Scientist: This site mixes greasy patches with charged side chains and exposed strand backbone. How can a helical minibinder cover the grease without stranding polar groups?

The target is a DUF6036 domain-containing protein from Leptospirillum: MNITNIHSLNECLVFAKNQAFPIGLIVIGGVAMELYGLPRGTMDIDAEISCDSDFYEALVHHLKEKGIQFNIGDNIDHWGVVPLPSGYRERARRIFEDHGTEVKILDPLDFIFSKLRRGVAQDMEDALAVARHFALSSQDVSDHTNKVNFPLSDETFLFKKRLRQFLAILEKDSDQQGKNPV

The starting binder is: MRREEREFDRLARILKSGDLSDEEFRRAFAKLVDLRFVIERRSPPGDPRRERIQRVLIDIFRNWLDSQ

A model of the two together, with the target as the first chain:
Amino acid sequence: MNITNIHSLNECLVFAKNQAFPIGLIVIGGVAMELYGLPRGTMDIDAEISCDSDFYEALVHHLKEKGIQFNIGDNIDHWGVVPLPSGYRERARRIFEDHGTEVKILDPLDFIFSKLRRGVAQDMEDALAVARHFALSSQDVSDHTNKVNFPLSDETFLFKKRLRQFLAILEKDSDQQGKNPV
Amino acid sequence: MRREEREFDRLARILKSGDLSDEEFRRAFAKLVDLRFVIERRSPPGDPRRERIQRVLIDIFRNWLDSQ
């Protein structure tokens, strides 16, 4: 049986319901990709979690018992030196709510920036897939950059290099679409 | 916008029927999410359709979870 990211998300939600401990999730990574309609066939759960610390420990134990790979923490902003665009929590869209438990999905622009932070080849491909899927322009991404509080770090230089490469690809896509006669 | 909203409602009814395999549900639910983003990009801030669409989508996912 092929298990997808949404099945792994379901394990988290069923466990939370059975324990009567509400959790808040903001899903990113492969779960977000699957929910955007762009599945990659991974089973990992990448999410920001808001819950009691005792419940967090119980959830982590449960996921390990189930053999589910995960990266879950209370502040995904700190998962890289370059933070996510400010306001990402407010932009996340709620897709589940029950008895105090909620699941939100990152806005596609915030997802793109989450991928640019690490920026290995697969991350860049994921970011491009999302930008193309939602018809996000280089201008949309460039404008969104203004929400990032760039630290004084070598990582900022690397991030901006990846961003320039990403924007150049999107500019090429826009030029191809606007060219006549096709 | 009315076409996308009608398609959202049509697909929502299919998901509520409970006749879908898990794979069919996941694919159909992803289409609902996509339609939500399309409708939200094309609607003014505060449009009551945004809250309605969110509530429908939440109810569908919750009901699916309860059936697992």
């Amino acid at each position: 049986m092929n298990i997808t990211n949404i099945h792994s998300l379901n394990e988290c939600l069923v466990f939370a319901k059975n324990q009567a401990f509400p959790i808040g999730l903001i899903v990113i990574g492969g779960v977000a990709m699957e929910l955007y309609g762009l599945p990659r066939g991974t089973m990992d759960i990448d999410a920001e979690i808001s819950c009691d610390s005792d419940f967090y420990e119980a959830l982590v134990h449960h996921l390990k018992e189930k053999g589910i790979q995960f990266n879950i923490g209370d502040n995904i902003d700190h998962w890289g030196v370059v933070p996510l665009p400010s306001g990402y929590r407010e932009r996340a869209r709620r897709i589940f709510e029950d008895h105090g438990t909620e699941v939100k999905i990152l806005d596609p622009l915030d997802f793109i920036f989450s991928k640019l932070r690490r920026g290995v080849a697969q991350d860049m491909e994921d970011a491009l897939a999302v930008a193309r899927h939602f018809a996000l322009s280089s201008q949309d991404v460039s404008d969104h950059t203004n929400k990032v509080n760039f630290p004084l770090s070598d990582e900022t230089f690397l991030f901006k290099k990846r961003l320039r490469q990403f924007l150049a690809i999107l500019e090429k896509d826009s030029d191809q679409q606007g060219k006549n006669p096709v | 916008m009315r076409r996308e909203e009608r398609e959202f409602d049509r697909l929502a009814r299919i998901l509520k029927s409970g006749d879908l395999s898990d794979e069919e549900f996941r694919r159909a639910f992803a289409k609902l999410v996509d339609l939500r983003f399309v409708i939200e990009r094309r609607s003014p801030p505060g449009d009551p359709r945004r809250e309605r669409i969110q509530r429908v989508l939440i109810d569908i996912f919750r009901n699916w979870l309860d059936s697992q």

Colleague: Its second and third helices face that surface. All structures here are computed, and binding changes reflect a model's assessment of each interface, not measurements.

Scientist: The binder's Asp34, in helix two, hydrogen-bonds to target His133. Is Asp34→Gly likely to strengthen binding?

Colleague: Yes, likely, and this becomes the working design. Gly34 only grazes target Tyr36 and Phe134, but binder Phe25 and Val33 gain hydrophobic contacts. Removing the carboxylate may let the helix settle closer.

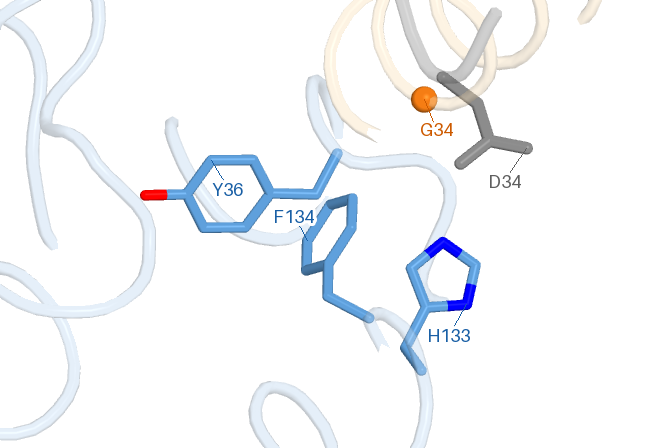
Asp34→Gly by target Tyr36, His133 and Phe134, with the old side chain gray, the new orange and target residues blue. Throughout, dashed lines are the polar contacts of just the one model drawn; the discussion ignores those that don't recur across predictions.

Scientist: Arg36 bonds to target Arg94's backbone; Ile58, in helix three, lies along the target's strand from Arg94 to Glu97. Are Arg36→Ala and Ile58→Leu bad news?

Colleague: Yes, predicted binding suffers. Ala36 makes a backbone bond to target Arg93, but Leu58 misses Glu97, and helix two loses contact with target Ile6 and Leu35. Either edit could be responsible.

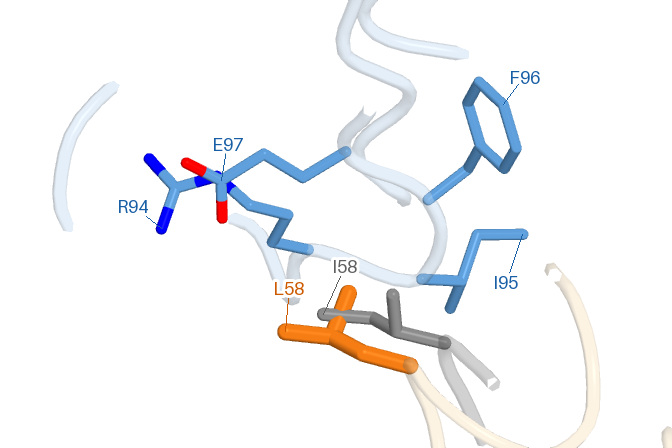
Ile58→Leu by target Arg94, Ile95, Phe96 and Glu97.

Scientist: Phe61, in helix three, nestles among target Leu9, Leu13, Ile95 and Phe96. With Phe61→Val alone, would binding stay the same?

Colleague: No, it is predicted to fall sharply. Val61 reaches only Phe96, probably leaving the hydrophobic pocket underfilled.

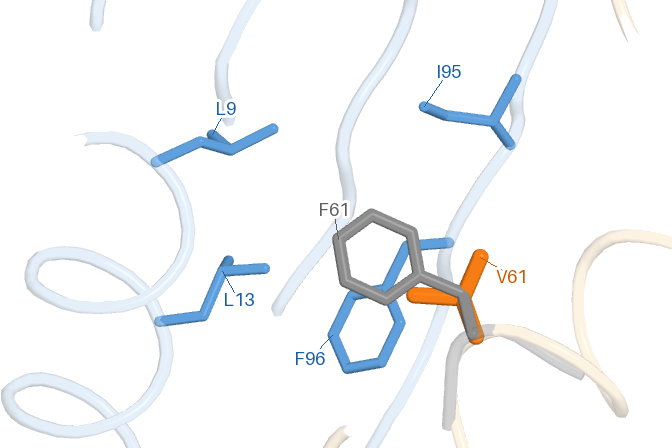
Phe61→Val by target Leu9, Leu13, Ile95 and Phe96.

Scientist: Val33 touches target Leu35, Arg41 pairs with target Asp140, Arg62 contacts the target's strand, and Asp66 pairs with target Lys17. Are Val33→Met, Arg41→Ile, Arg62→His and Asp66→Gln likely to help?

Colleague: No, they probably weaken binding greatly. The model cannot place this binder reliably. Removing salt bridges may contribute, but no edit is isolated.

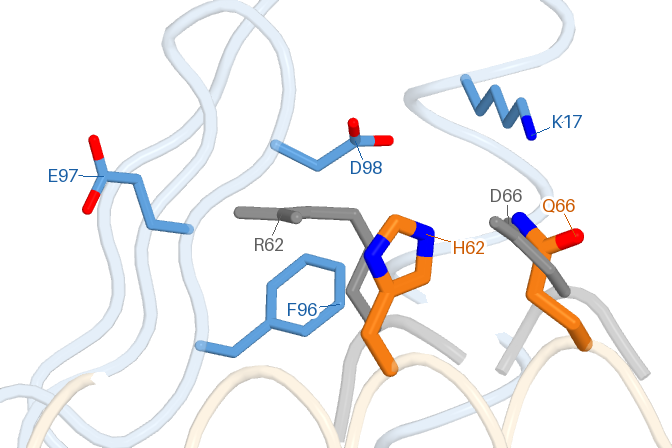
Arg62→His and Asp66→Gln by target Lys17, Phe96, Glu97 and Asp98.

Scientist: Arg62 rests against target Phe96 and Asp98 and bonds to Glu97's backbone. Is Arg62→Ala bad news?

Colleague: Yes, modelled binding suffers. Ala62 keeps only Phe96, presumably lacking the reach and side-chain donors to engage the strand further.

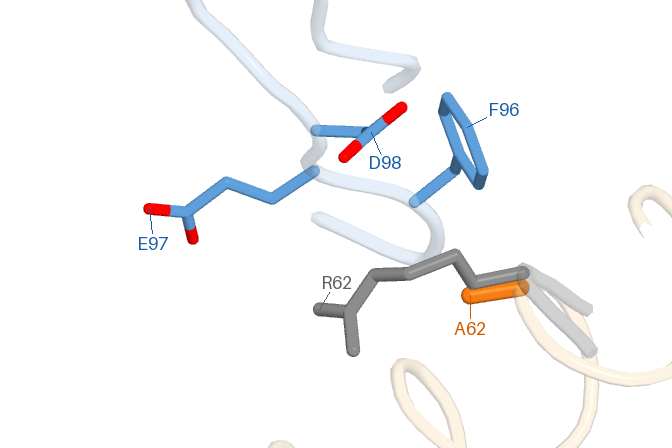
Arg62→Ala by target Phe96, Glu97 and Asp98.

Scientist: On helix two, Phe37 sits among target Tyr36, Arg93, Ile105, Pro108 and Phe134, while Glu40 pairs with Arg93. Would Phe37→Trp with Glu40→Gln leave binding unchanged?

Colleague: No, a large drop is predicted. Trp37 bonds to target Asp107 but leaves Tyr36, Arg93 and Ile105; Gln40 reduces the salt bridge to a hydrogen bond. Bulk, lost charge or both could matter.

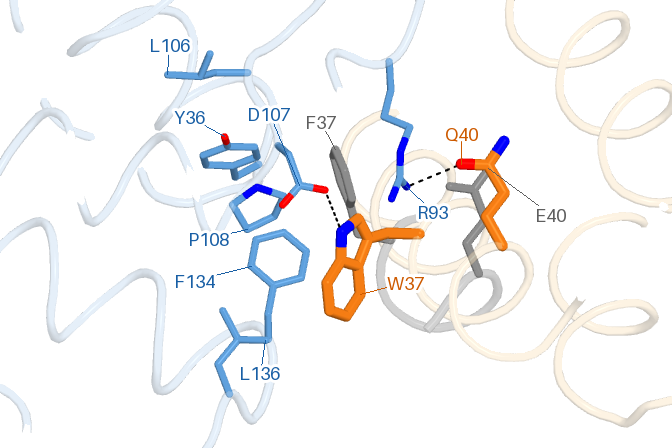
Phe37→Trp and Glu40→Gln by target Tyr36, Arg93, Asp107, Pro108 and Phe134.

Scientist: Leu65, late in helix three, touches target Asn10, Leu13, Val14 and Phe96. Is Leu65→His likely to strengthen binding?

Colleague: Yes, likely, so it joins the working design. His65 keeps the hydrophobic contacts and hydrogen-bonds to Asn10. A flat, polar ring seems to suit this partly polar rim.

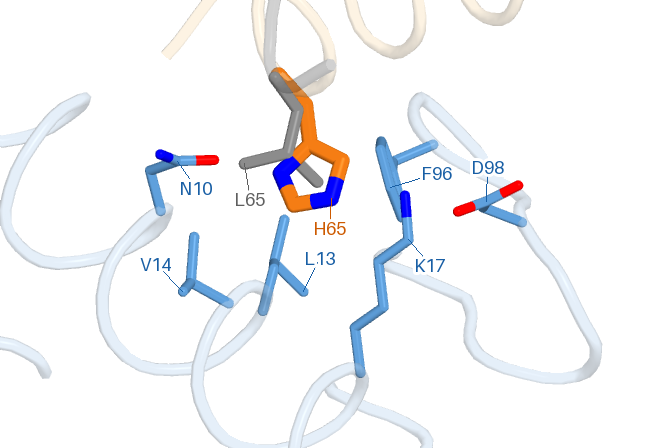
Leu65→His by target Asn10, Leu13, Val14 and Phe96.

Scientist: Ala30 touches target Leu35, and Arg62 contacts target Glu97 and Asp98. Is Ala30→Ser with Arg62→Ala bad news?

Colleague: Yes, computed binding declines. Ser30 adds a bond to target Glu34's backbone, but Ala62 merely brushes Phe96. The arginine's loss could suffice, given its earlier effect.

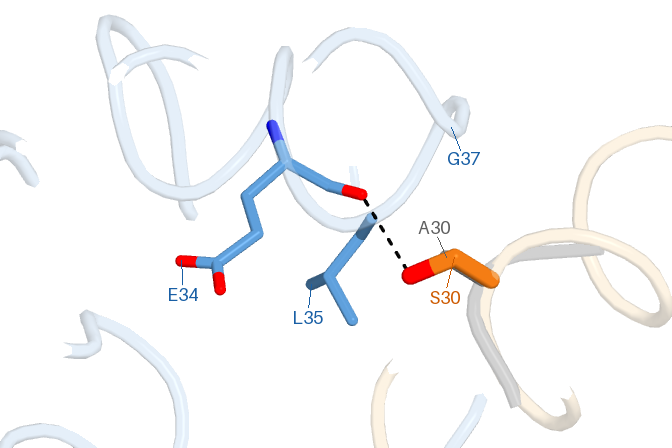
Ala30→Ser by target Glu34, Leu35 and Gly37.

Scientist: Phe61 now touches target Ile6, Leu9, Ile95 and Phe96. If Phe61→Ser were the only difference, would binding hold?

Colleague: No, it is expected to plunge. Ser61 touches Phe96 and bonds to Ile95's backbone, apparently poor compensation for emptying a greasy pocket.

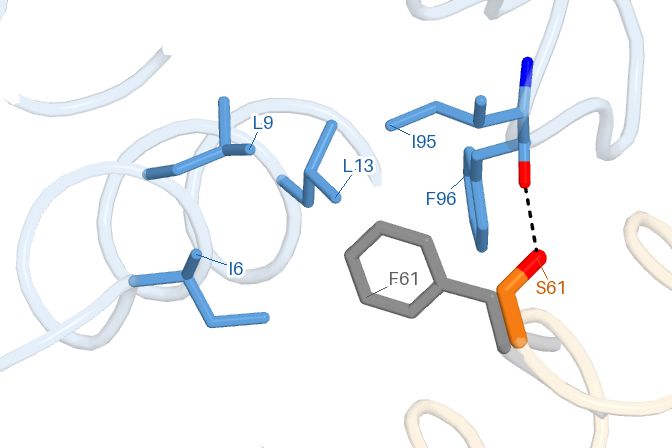
Phe61→Ser by target Ile6, Leu9, Ile95 and Phe96.

Scientist: Is Phe61→Tyr, in that same pocket, likely to strengthen binding?

Colleague: No, it probably weakens it, though less severely. Tyr61 bonds to target Asn10 but loses Ile6 and Leu9. Accommodating the hydroxyl may displace the ring.

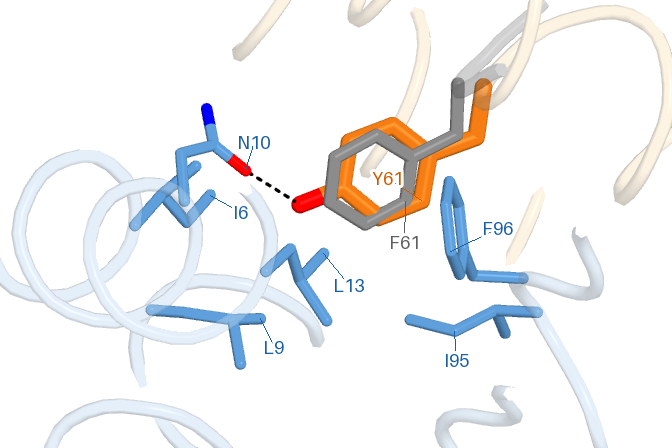
Phe61→Tyr by target Ile6, Leu9, Asn10, Ile95 and Phe96.

Scientist: Arg26 pairs with target Glu34, Phe29 touches target Leu35 and Ile95, Arg62 meets the strand, and His65 bonds to target Asn10. Are Arg26→Ser, Phe29→Tyr, Arg62→Ala and His65→Tyr bad news?

Colleague: Yes, predicted binding suffers badly. No dependable arrangement emerges, so contacts cannot explain the loss.

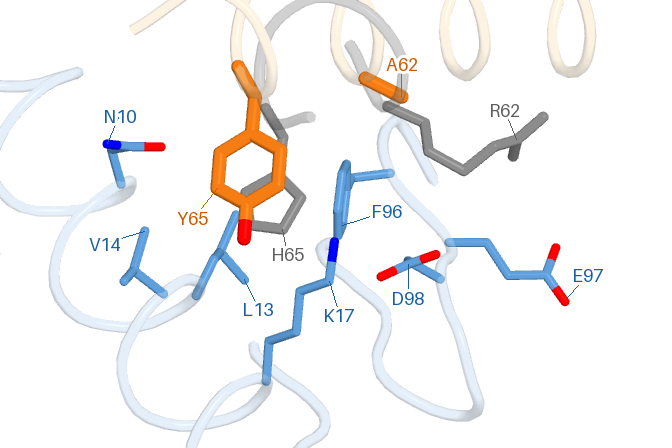
His65→Tyr and Arg62→Ala by target Asn10, Leu13, Phe96, Glu97 and Asp98.

Scientist: With His65 present, Arg62 still bonds to target Glu97's backbone. Would Arg62→Ala alone leave binding the same?

Colleague: No, it is again predicted to decrease. Ala62 scarcely reaches target Phe96, and binder Phe61 loses target Leu9. Arginine may help seat this helix.

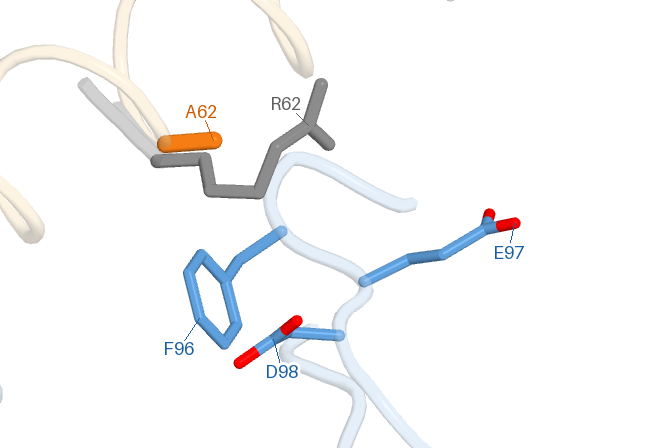
Arg62→Ala by target Phe96, Glu97 and Asp98.

Scientist: Phe37 occupies the hollow by target Tyr36, Pro108 and Phe134; Leu57, in helix three, skims target Ile95. Are Phe37→Leu and Leu57→Val likely to help?

Colleague: Yes, stronger binding is predicted, and both enter the working design. Leu37 retains those neighbours, and Val57 meets Ile95 properly. Smaller hydrophobes may fit more snugly, though neither earns separate credit.

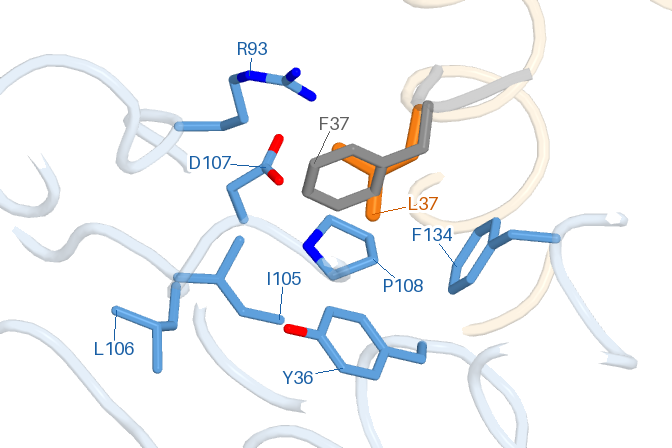
Phe37→Leu by target Tyr36, Arg93, Ile105, Pro108 and Phe134.

Scientist: Arg36 bonds to target Arg94, Phe61 fills its pocket, Arg62 touches target Asp98, and His65 bonds to target Asn10. Are Arg36→Met, Phe61→Tyr, Arg62→Gln and His65→Asn bad news?

Colleague: Yes, modelled binding weakens. Gln62 bonds to Asp98, but Met36 loses the backbone bond, Tyr61 loses target Ile6 and Leu9, and Asn65 keeps only target Phe96. The losses plausibly add up.

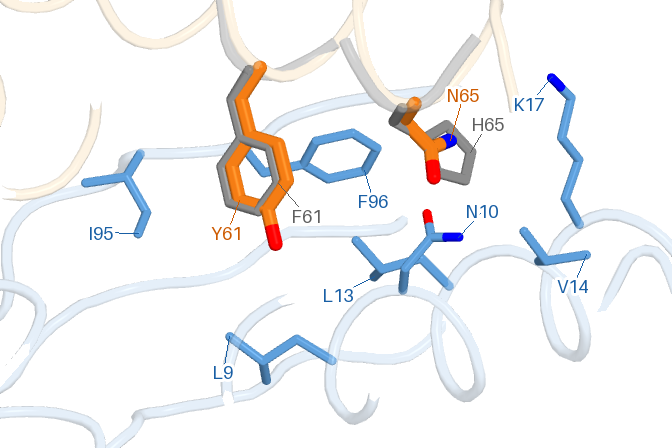
Phe61→Tyr and His65→Asn by target Leu9, Asn10, Leu13, Ile95 and Phe96.

Scientist: Leu37 occupies its hollow, Arg41 and Arg55 pair with target Asp140 and Glu97, and His65 bonds to target Asn10. Would binding hold with Leu37→Glu, Arg41→Asn, Arg55→Lys and His65→Leu?

Colleague: No, it is predicted to drop steeply. Those salt bridges and the Asn10 bond disappear, while Glu37 puts charge beside target Ile105 and Phe134. Any of these could hurt.

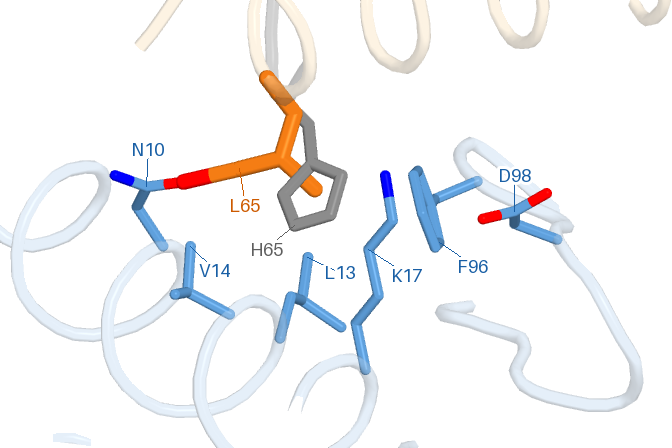
His65→Leu by target Asn10, Leu13, Val14 and Phe96.

Scientist: Arg26 touches the target's amino-terminal region and pairs with its Glu34, Val38 touches target Phe134, loop residue Ser43 has no steady partner, and Gln54 grazes target Arg94. Are Arg26→Ala, Val38→Lys, Ser43→Leu and Gln54→Glu likely to strengthen binding?

Colleague: Yes, likely, and all are kept. Ala26 meets target Met1 and Ile6, Lys38 adds target His133, Glu54 forms a salt bridge with Arg94, and Leu43 stays unengaged. Closer fit and charge pairing may both contribute.

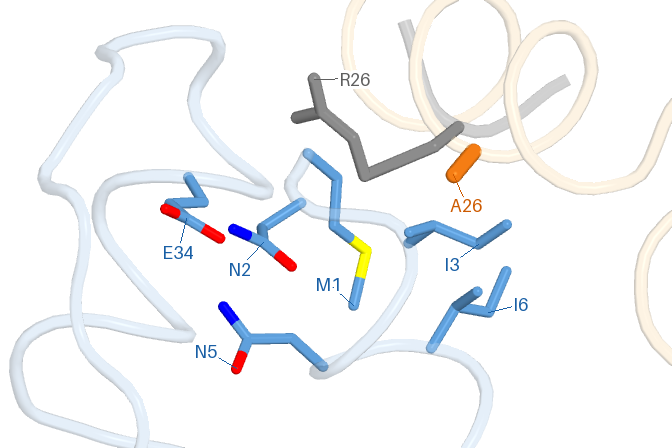
Arg26→Ala by target Met1, Asn2, Ile3, Ile6 and Glu34.

Scientist: Which design comes out best?

Colleague: That last one, predicted to bind far better than the start, with a confidently modelled interface: MRREEREFDRLARILKSGDLSDEEFARAFAKLVGLRLKIERRLPPGDPRRERIERVVIDIFRNWHDSQ

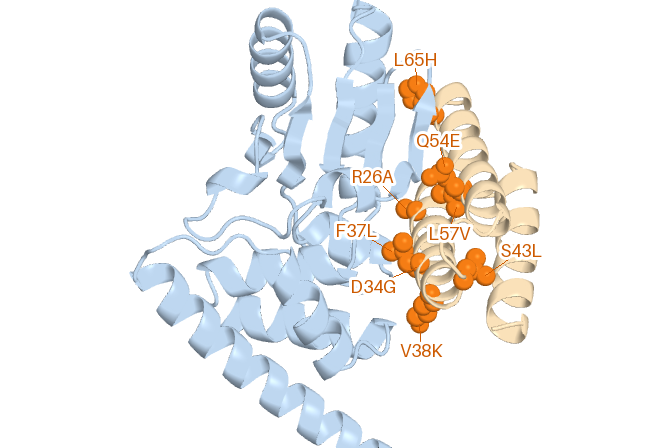
The final complex, target pale blue and binder pale orange, with side chains that differ from the start as orange spheres.

Scientist: So what does this target want?

Colleague: The predictions favor phenylalanine at binder position 61, against target Leu9, Leu13, Ile95 and Phe96. Nearby, they favor arginine at 62 along the strand, histidine at 65 for target Asn10, and glycine at 34 in helix two.

With less certainty, because these changed in groups, they favor moderate hydrophobes at 37, 57 and 58, and alanine at 26. The same goes for complementary charges: binder Glu40, Glu54, Arg41 and Asp66 facing target Arg93, Arg94, Asp140 and Lys17, respectively.

They argue against small or hydroxyl-bearing side chains at 61, truncating 62, and possibly extra bulk or charge at 37. Above all, avoid buying a hydrogen bond at the cost of hydrophobic fit.